Designing a minibinder for competence damage-inducible protein A

A threonine on an exposed strand is the hub of this site on competence damage-inducible protein A from Lactobacillaceae. Its backbone can pair with a binder strand, while its side chain offers a hydroxyl for hydrogen bonding and a methyl group for packing.

Target sequence: MDIPTLAKYLAKRKLTLTSAESLTSGTFQSQLAATPQASQIYPGGFITYATTAKTKLLGVPAALIAKYGVVSPEVAKSMAQQARKIAGTDFALAFTGVAGPDKLEGVMVGTVCIGLANPETTLAKTYYFPGEPESVMTQSCQAGIDLLVQYLQKY

Starting binder, 83 residues: GYLLMLNLVLVLEPEDEDDEDLKGEVIEIEEDVIFPNIKTIEEGKAFAKEFIKPKIANVKNRQPGYRITPKIKYSSEPLSESQ

The two are predicted to dock like this:
């Protein structure tokens, strides 16, 4: 599924989506905002590039980040859960990872944790995406869509 | 190409059973990792090894005083025209 198709699906069902974006730096939300359905499905989102911004803007517990690291499934879940709560949406996606070229906290370049907050559950998966930073970001956005789609039919 | 899935469970056991801060607690950290665009299963497993090594090091740094035993499972499937 691509962004135009996702936007139509959400709008038809009166469902809303936000995102909390670290490494993707708003790339996902900007694509969503560019759809004809944006005003119905996308109230706004979060760009939490710095570690401290995750706590200050989203309320991700600093202790959670210290315990698991900023690139972790636990932090990705917290980012998604907080984004969904604050934005008041049906769903939220979260993206935290290392696009490169430099490692972050010893995490291998291309490692991306993607969180998904649904109305009833919150989950995350870790991905390794090869390629240049731009390609890592593009693959992350598509993997986020694919993850959401697995649960979207329940709604 | 192939999609490789790694299930990684890190079992953390206190190195010193008498460590009062840890209280004999066993912790399990489970992570499913997806390697979506690999040419061969061997390439995917090489990427997985490069992921696992620093993951263990990071857990050691963030949760000192534990012995870490990794439990590793792989699964794979050929990439189809999905997408």
């Amino acid at each position: 599924m691509d962004i135009p198709t996702l936007a139509k699906y959400l709008a038809k069902r009166k469902l809303t989506l936000t995102s909390a974006e670290s490494l993707t730096s708003g790339t996902f939300q900007s694509q969503l905002a560019a759809t004809p359905q944006a005003s119905q499905i996308y109230p706004g989102g979060f760009i939490t590039y710095a570690t401290t911004a995750k706590t200050k803007l989203l309320g991700v517990p600093a202790a959670l980040i210290a315990k698991y690291g900023v690139v972790s499934p636990e932090v990705a879940k917290s980012m998604a859960q907080q984004a969904r709560k604050i934005a008041g949406t049906d769903f939220a996606l979260a993206f935290t990872g290392v696009a490169g070229p430099d490692k972050l906290e010893g995490v291998m370049v291309g490692t991306v944790c993607i969180g998904l907050a649904n109305p009833e559950t919150t989950l995350a998966k870790t991905y390794y995406f090869p390629g240049e930073p731009e390609s890592v970001m593009t693959q992350s956005c598509q993997a986020g869509i694919d993850l959401l789609v697995q649960y979207l039919q329940k709604y | 190409g192939y999609l490789l899935m790694l299930n990684l469970v890190l079992v953390l056991e206190p190195e010193d059973e008498d460590d009062e801060d840890l209280k004999g607690e066993v912790i399990e950290i489970e992570e499913d990792v997806i390697f979506p665009n690999i040419k061969t299963i061997e390439e995917g497993k090489a990427f997985a090894k490069e992921f696992i090594k620093p993951k263990i090091a990071n857990v050691k740094n963030r949760q000192p005083g534990y012995r870490i035993t990794p439990k590793i499972k792989y699964s794979s499937e050929p990439l189809s025209e999905s997408q």

All structures and binding outcomes here are a computer model's predictions, not measurements.

The threonine is target T126. At the start, the binder's second strand pairs with target T126 and Y128 through the backbone of D32 and I34. The binder's first helix runs from target Y128 past the loop around G106 to the patch from A66 to G69. Each candidate is made from, and compared with, the best design so far, called the template.

Candidate 1. What does Q63L do in a binder loop?

Prediction: The modelled interaction stays about the same. Glutamine only grazes target K67, and leucine finds no steady partner. Binder N58 gains contact with target G106, but the starting design remains the template.

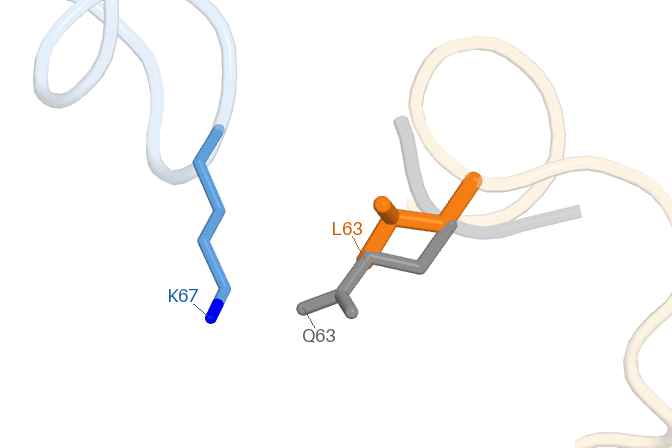
Q63L beside target K67, with the old side chain gray, the new one orange and the target blue. These views use one predicted model apiece and draw its polar contacts as dashes; the text goes by what most predictions agree on, which may be fewer bonds.

Candidate 2. How does P54F fare in the binder's first helix?

Prediction: The modelled interaction gets stronger. Proline rests on target G106 alone, whereas phenylalanine also covers V107 and M108, although binder F51 loses contact with target T111. The longer reach may help, as may removing proline, which tends to disrupt helices. P54F joins the template.

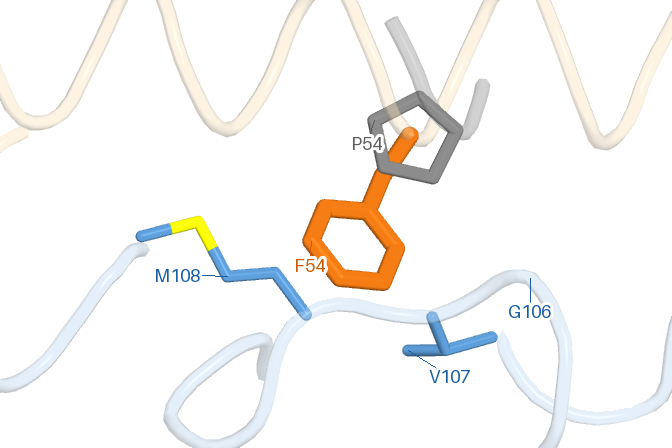
P54F with target G106, V107 and M108.

Candidate 3. What follows from F47R, earlier in that helix?

Prediction: Expected affinity holds level, and the change is not kept. Phenylalanine lies against target Y128 and P130; arginine keeps only Y128. Its long chain and flat charged end may substitute adequately against the tyrosine ring.

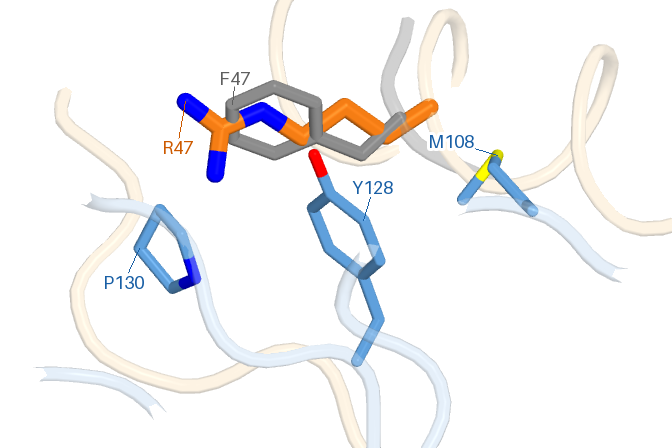
F47R with target M108, Y128 and P130.

Candidate 4. What if F54Q puts a polar side chain at binder position 54?

Prediction: The design is about as likely to bind, by the model. Glutamine gives up target G106 and V107 but still touches M108 and hydrogen bonds to its backbone. Elsewhere, binder R62 gains a salt bridge to target E105. Polar contacts may offset the lost packing. The template keeps F54.

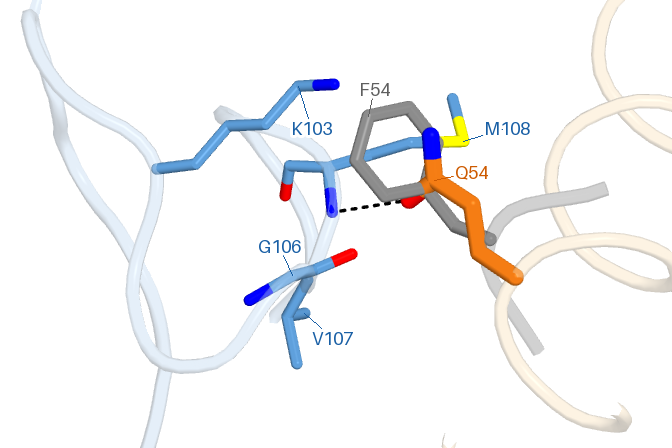
F54Q with target K103, G106, V107 and M108.

Candidate 5. What is the effect of E50Y in the same helix?

Prediction: Computed affinity is essentially unchanged. Glutamate and tyrosine both lean on target M108, and the ring finds no further partner. Binder E50 stays.

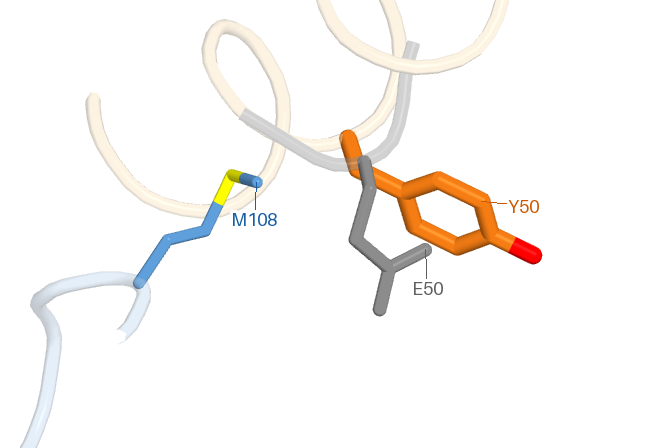
E50Y with target M108.

Candidate 6. How does the neighbouring change F51V turn out?

Prediction: This is expected to be a weaker binder. Phenylalanine sits against target T126, while valine loses that contact and touches target M108 and Y128. The smaller side chain probably covers the paired strands less well, and valine also suits helices less. The template retains F51.

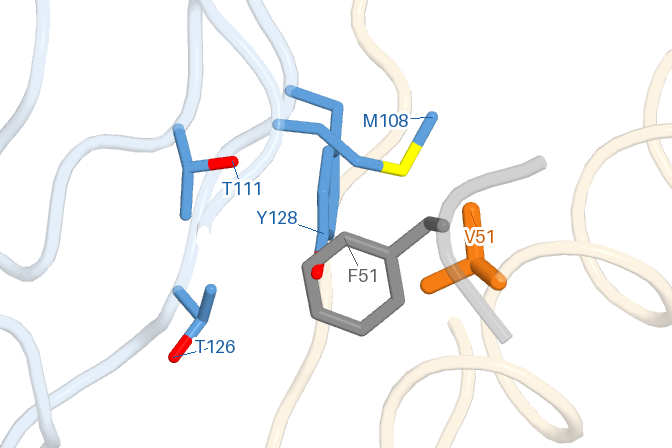
F51V with target M108, T111, T126 and Y128.

Candidate 7. What happens with F54I, a branched side chain in the binder helix?

Prediction: The modelled interaction is comparable, so F54 remains. Isoleucine meets target G106, V107 and M108, as phenylalanine does. With glutamine also performing similarly, a ring seems unnecessary. What these residues share is that they replace proline and reach target M108.

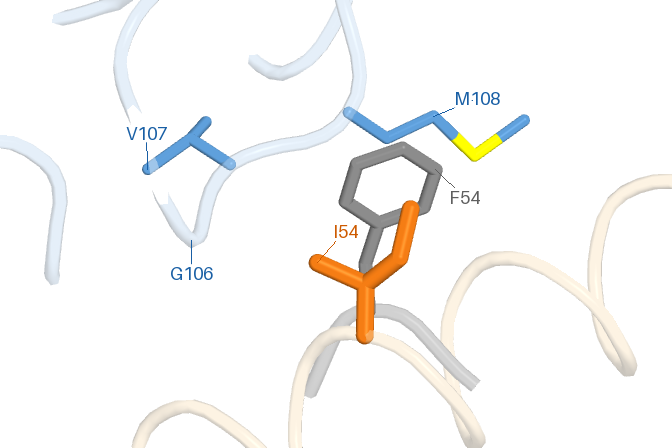
F54I with target G106, V107 and M108.

Candidate 8. What does V33W do in the binder's second strand?

Prediction: Expected affinity falls sharply. Valine nestles against target T126, but with tryptophan the model cannot place the binder with confidence, so no new contacts can be read. A plausible cause is that the large ring does not fit where the strands meet. The template keeps V33.

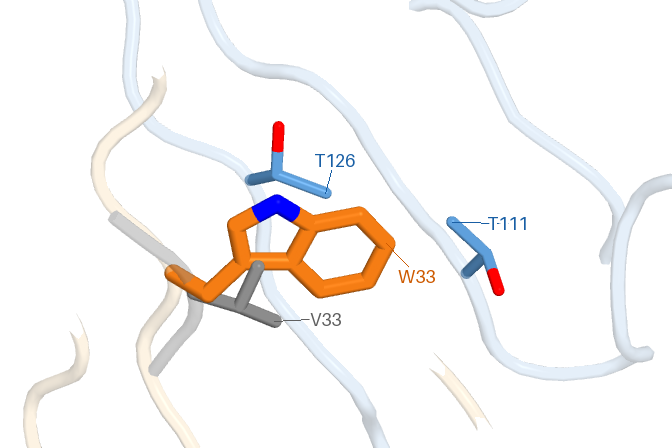
V33W with target T111 and T126.

Candidate 9. How does the design respond to G24N in a binder loop?

Prediction: The change is expected neither to help nor to hurt. Neither glycine nor asparagine makes lasting contact with the target, and the template stands.

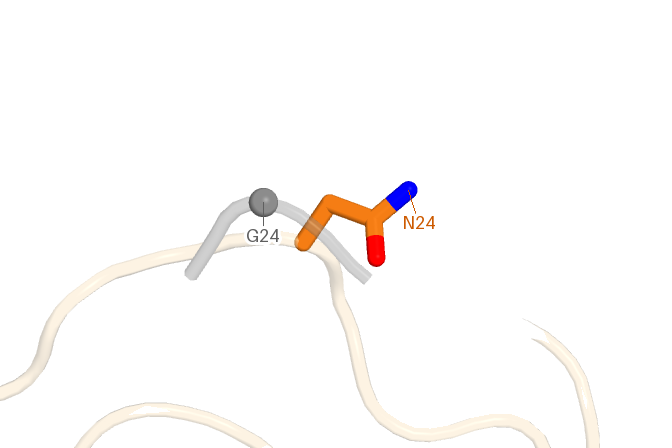
G24N, with no target residue near enough to draw.

Candidate 10. What comes of D32S in the binder's pairing strand?

Prediction: Modelled affinity hardly moves. Either residue only brushes target T126, and strand pairing uses backbone atoms, which may explain the tolerance. Binder V33 gains contact with target Y127, while binder E31 and F51 lose theirs with target T126. The change is not carried forward.

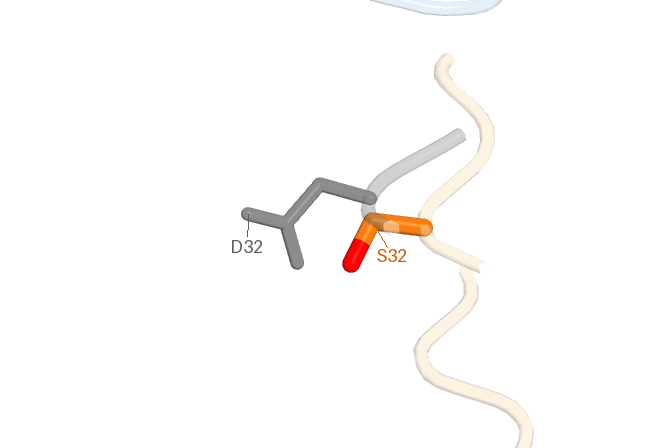
D32S, with no target residue close enough to show.

Candidate 11. What does the loop change Q63L do on the template carrying P54F?

Prediction: Expected affinity rises, and Q63L joins the template. Glutamine has no steady target partner here, and leucine only skims target K67. The larger shifts are elsewhere: binder I29 settles against target Y68, and binder R62 trades its hydrogen bond to the backbone of target A66 for bonds to the backbone of K67 and Y68. The benefit may therefore be indirect. Since the same change is neutral on the starting design, it appears to depend on the residue at binder position 54.

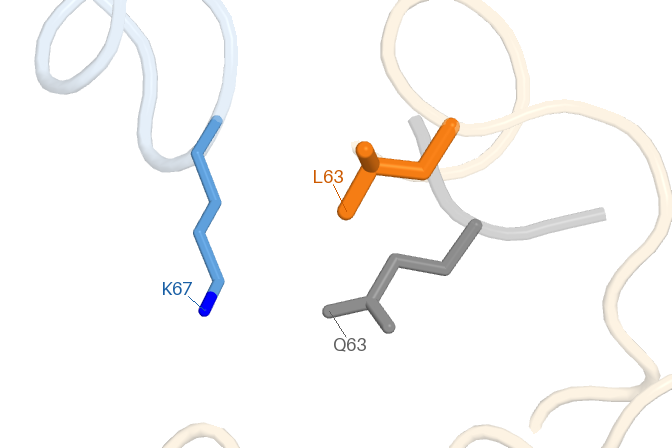
Q63L with target K67.

Candidate 12. How does E50D, a shorter acid in the binder helix, compare?

Prediction: The design is expected to bind about equally well. Aspartate touches target M108 just as glutamate does, so side chain length seems to matter little here. The template keeps E50.

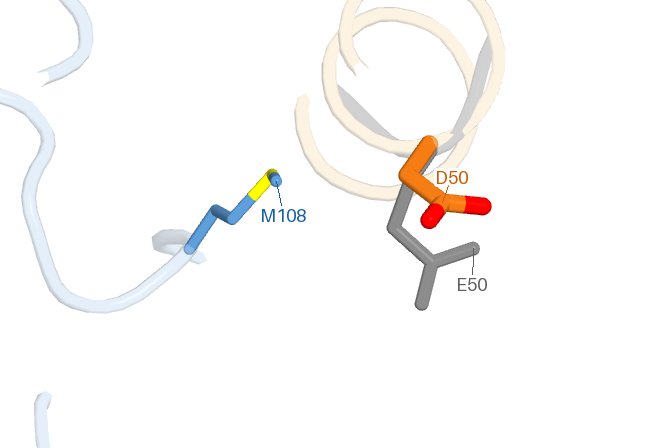
E50D with target M108.

Candidate 13. What results from N58M, further along that helix?

Prediction: The modelled interaction gets much weaker. Asparagine fits against target G106; methionine leaves it and only grazes target Y68. Binder R62 also loses its hydrogen bonds to the backbone of target K67 and Y68, returning to A66. A compact polar residue probably suits the exposed backbone around the glycine, whereas a longer one may shift the helix end. Binder N58 stays.

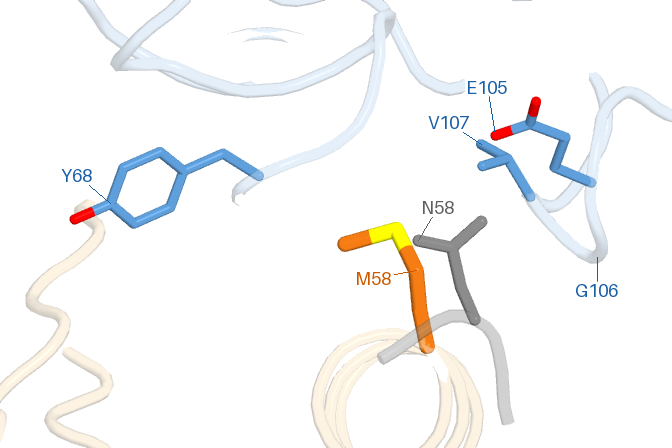
N58M with target Y68, E105, G106 and V107.

Candidate 14. What about K60R in the same helix?

Prediction: Computed affinity stays level. Both side chains are positive, and neither engages the target steadily. The template is unchanged.

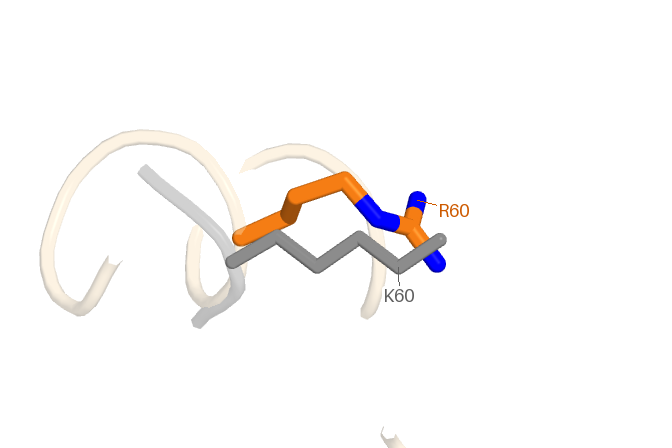
K60R, with no target residue within drawing range.

Candidate 15. What happens when I34D puts a charge in the binder's pairing strand?

Prediction: By the model, binding is about as likely as before. Like isoleucine, aspartate touches target K125 and Y127 and pairs with the backbone of T126 and Y128. It adds a salt bridge to target K125, perhaps offset by the cost of shedding water or by aspartate's poor fit to strands. The template retains I34.

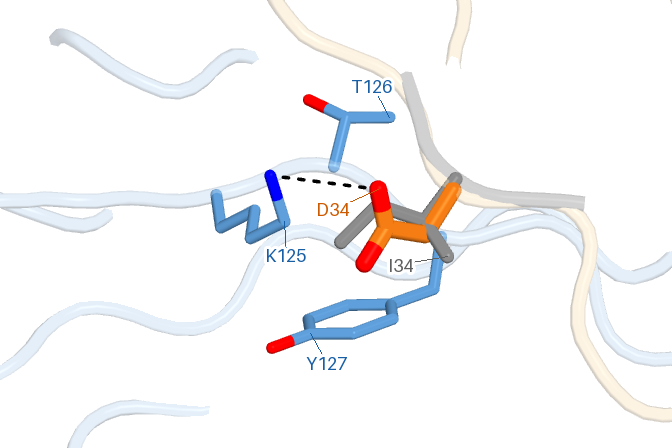
I34D with target K125, T126 and Y127.

Candidate 16. How does I34V fare at that position?

Prediction: The modelled interaction is much the same. Valine loses isoleucine's contact with target K125 but keeps Y127 and the backbone pairing. That pairing, common to every variant here, seems to matter more than the side chain. The change is not kept.

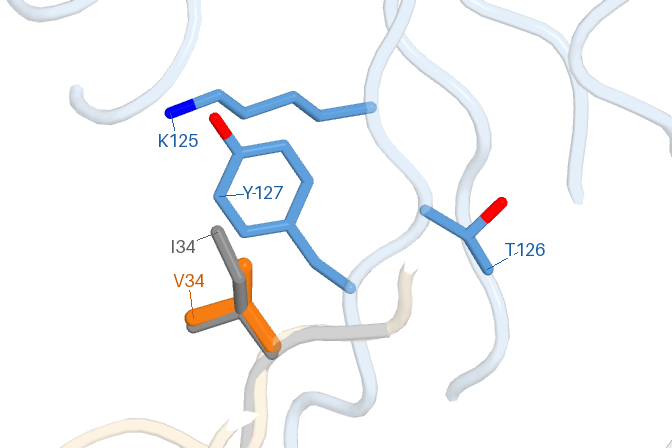
I34V with target K125, T126 and Y127.

The best design is candidate 11, carrying P54F+Q63L. It is expected to be a far stronger binder than the start, and its interface is predicted with confidence.

Final sequence: GYLLMLNLVLVLEPEDEDDEDLKGEVIEIEEDVIFPNIKTIEEGKAFAKEFIKFKIANVKNRLPGYRITPKIKYSSEPLSESQ

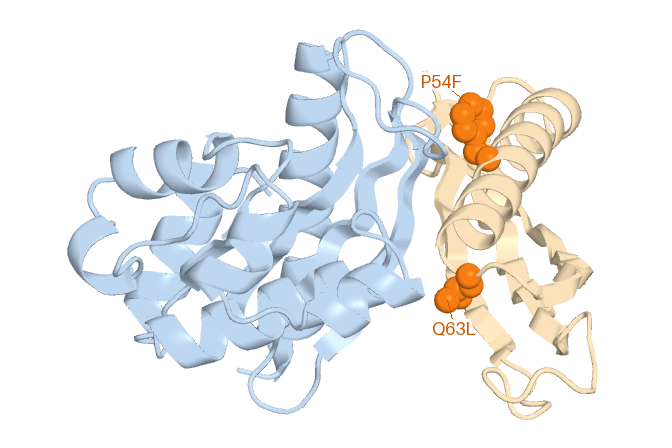
The final complex, with the target pale blue, the binder pale orange and the P54F+Q63L side chains as orange spheres.

The predictions favor a binder strand that pairs with target T126 and Y128 through positions 32 and 34, where the side chains can vary. Beside it, they favor compact V33 and large, aromatic F51 against target T126. Binder E31, F35 and P36 line this edge too, though none is varied. In the binder helix, positions 47 and 50 tolerate the alternatives tried, while position 54 does best with a non-proline residue that reaches target M108.

At the far end, the predictions favor small, polar N58 against target G106 and, alongside F54, leucine at binder position 63. In that arrangement, binder R62 bonds to the backbone of target K67 and Y68, and binder I29 rests on target Y68. The binder changes to avoid, by the model, are shrinking F51 to valine and, above all, placing bulky tryptophan at 33 or long, nonpolar methionine at 58.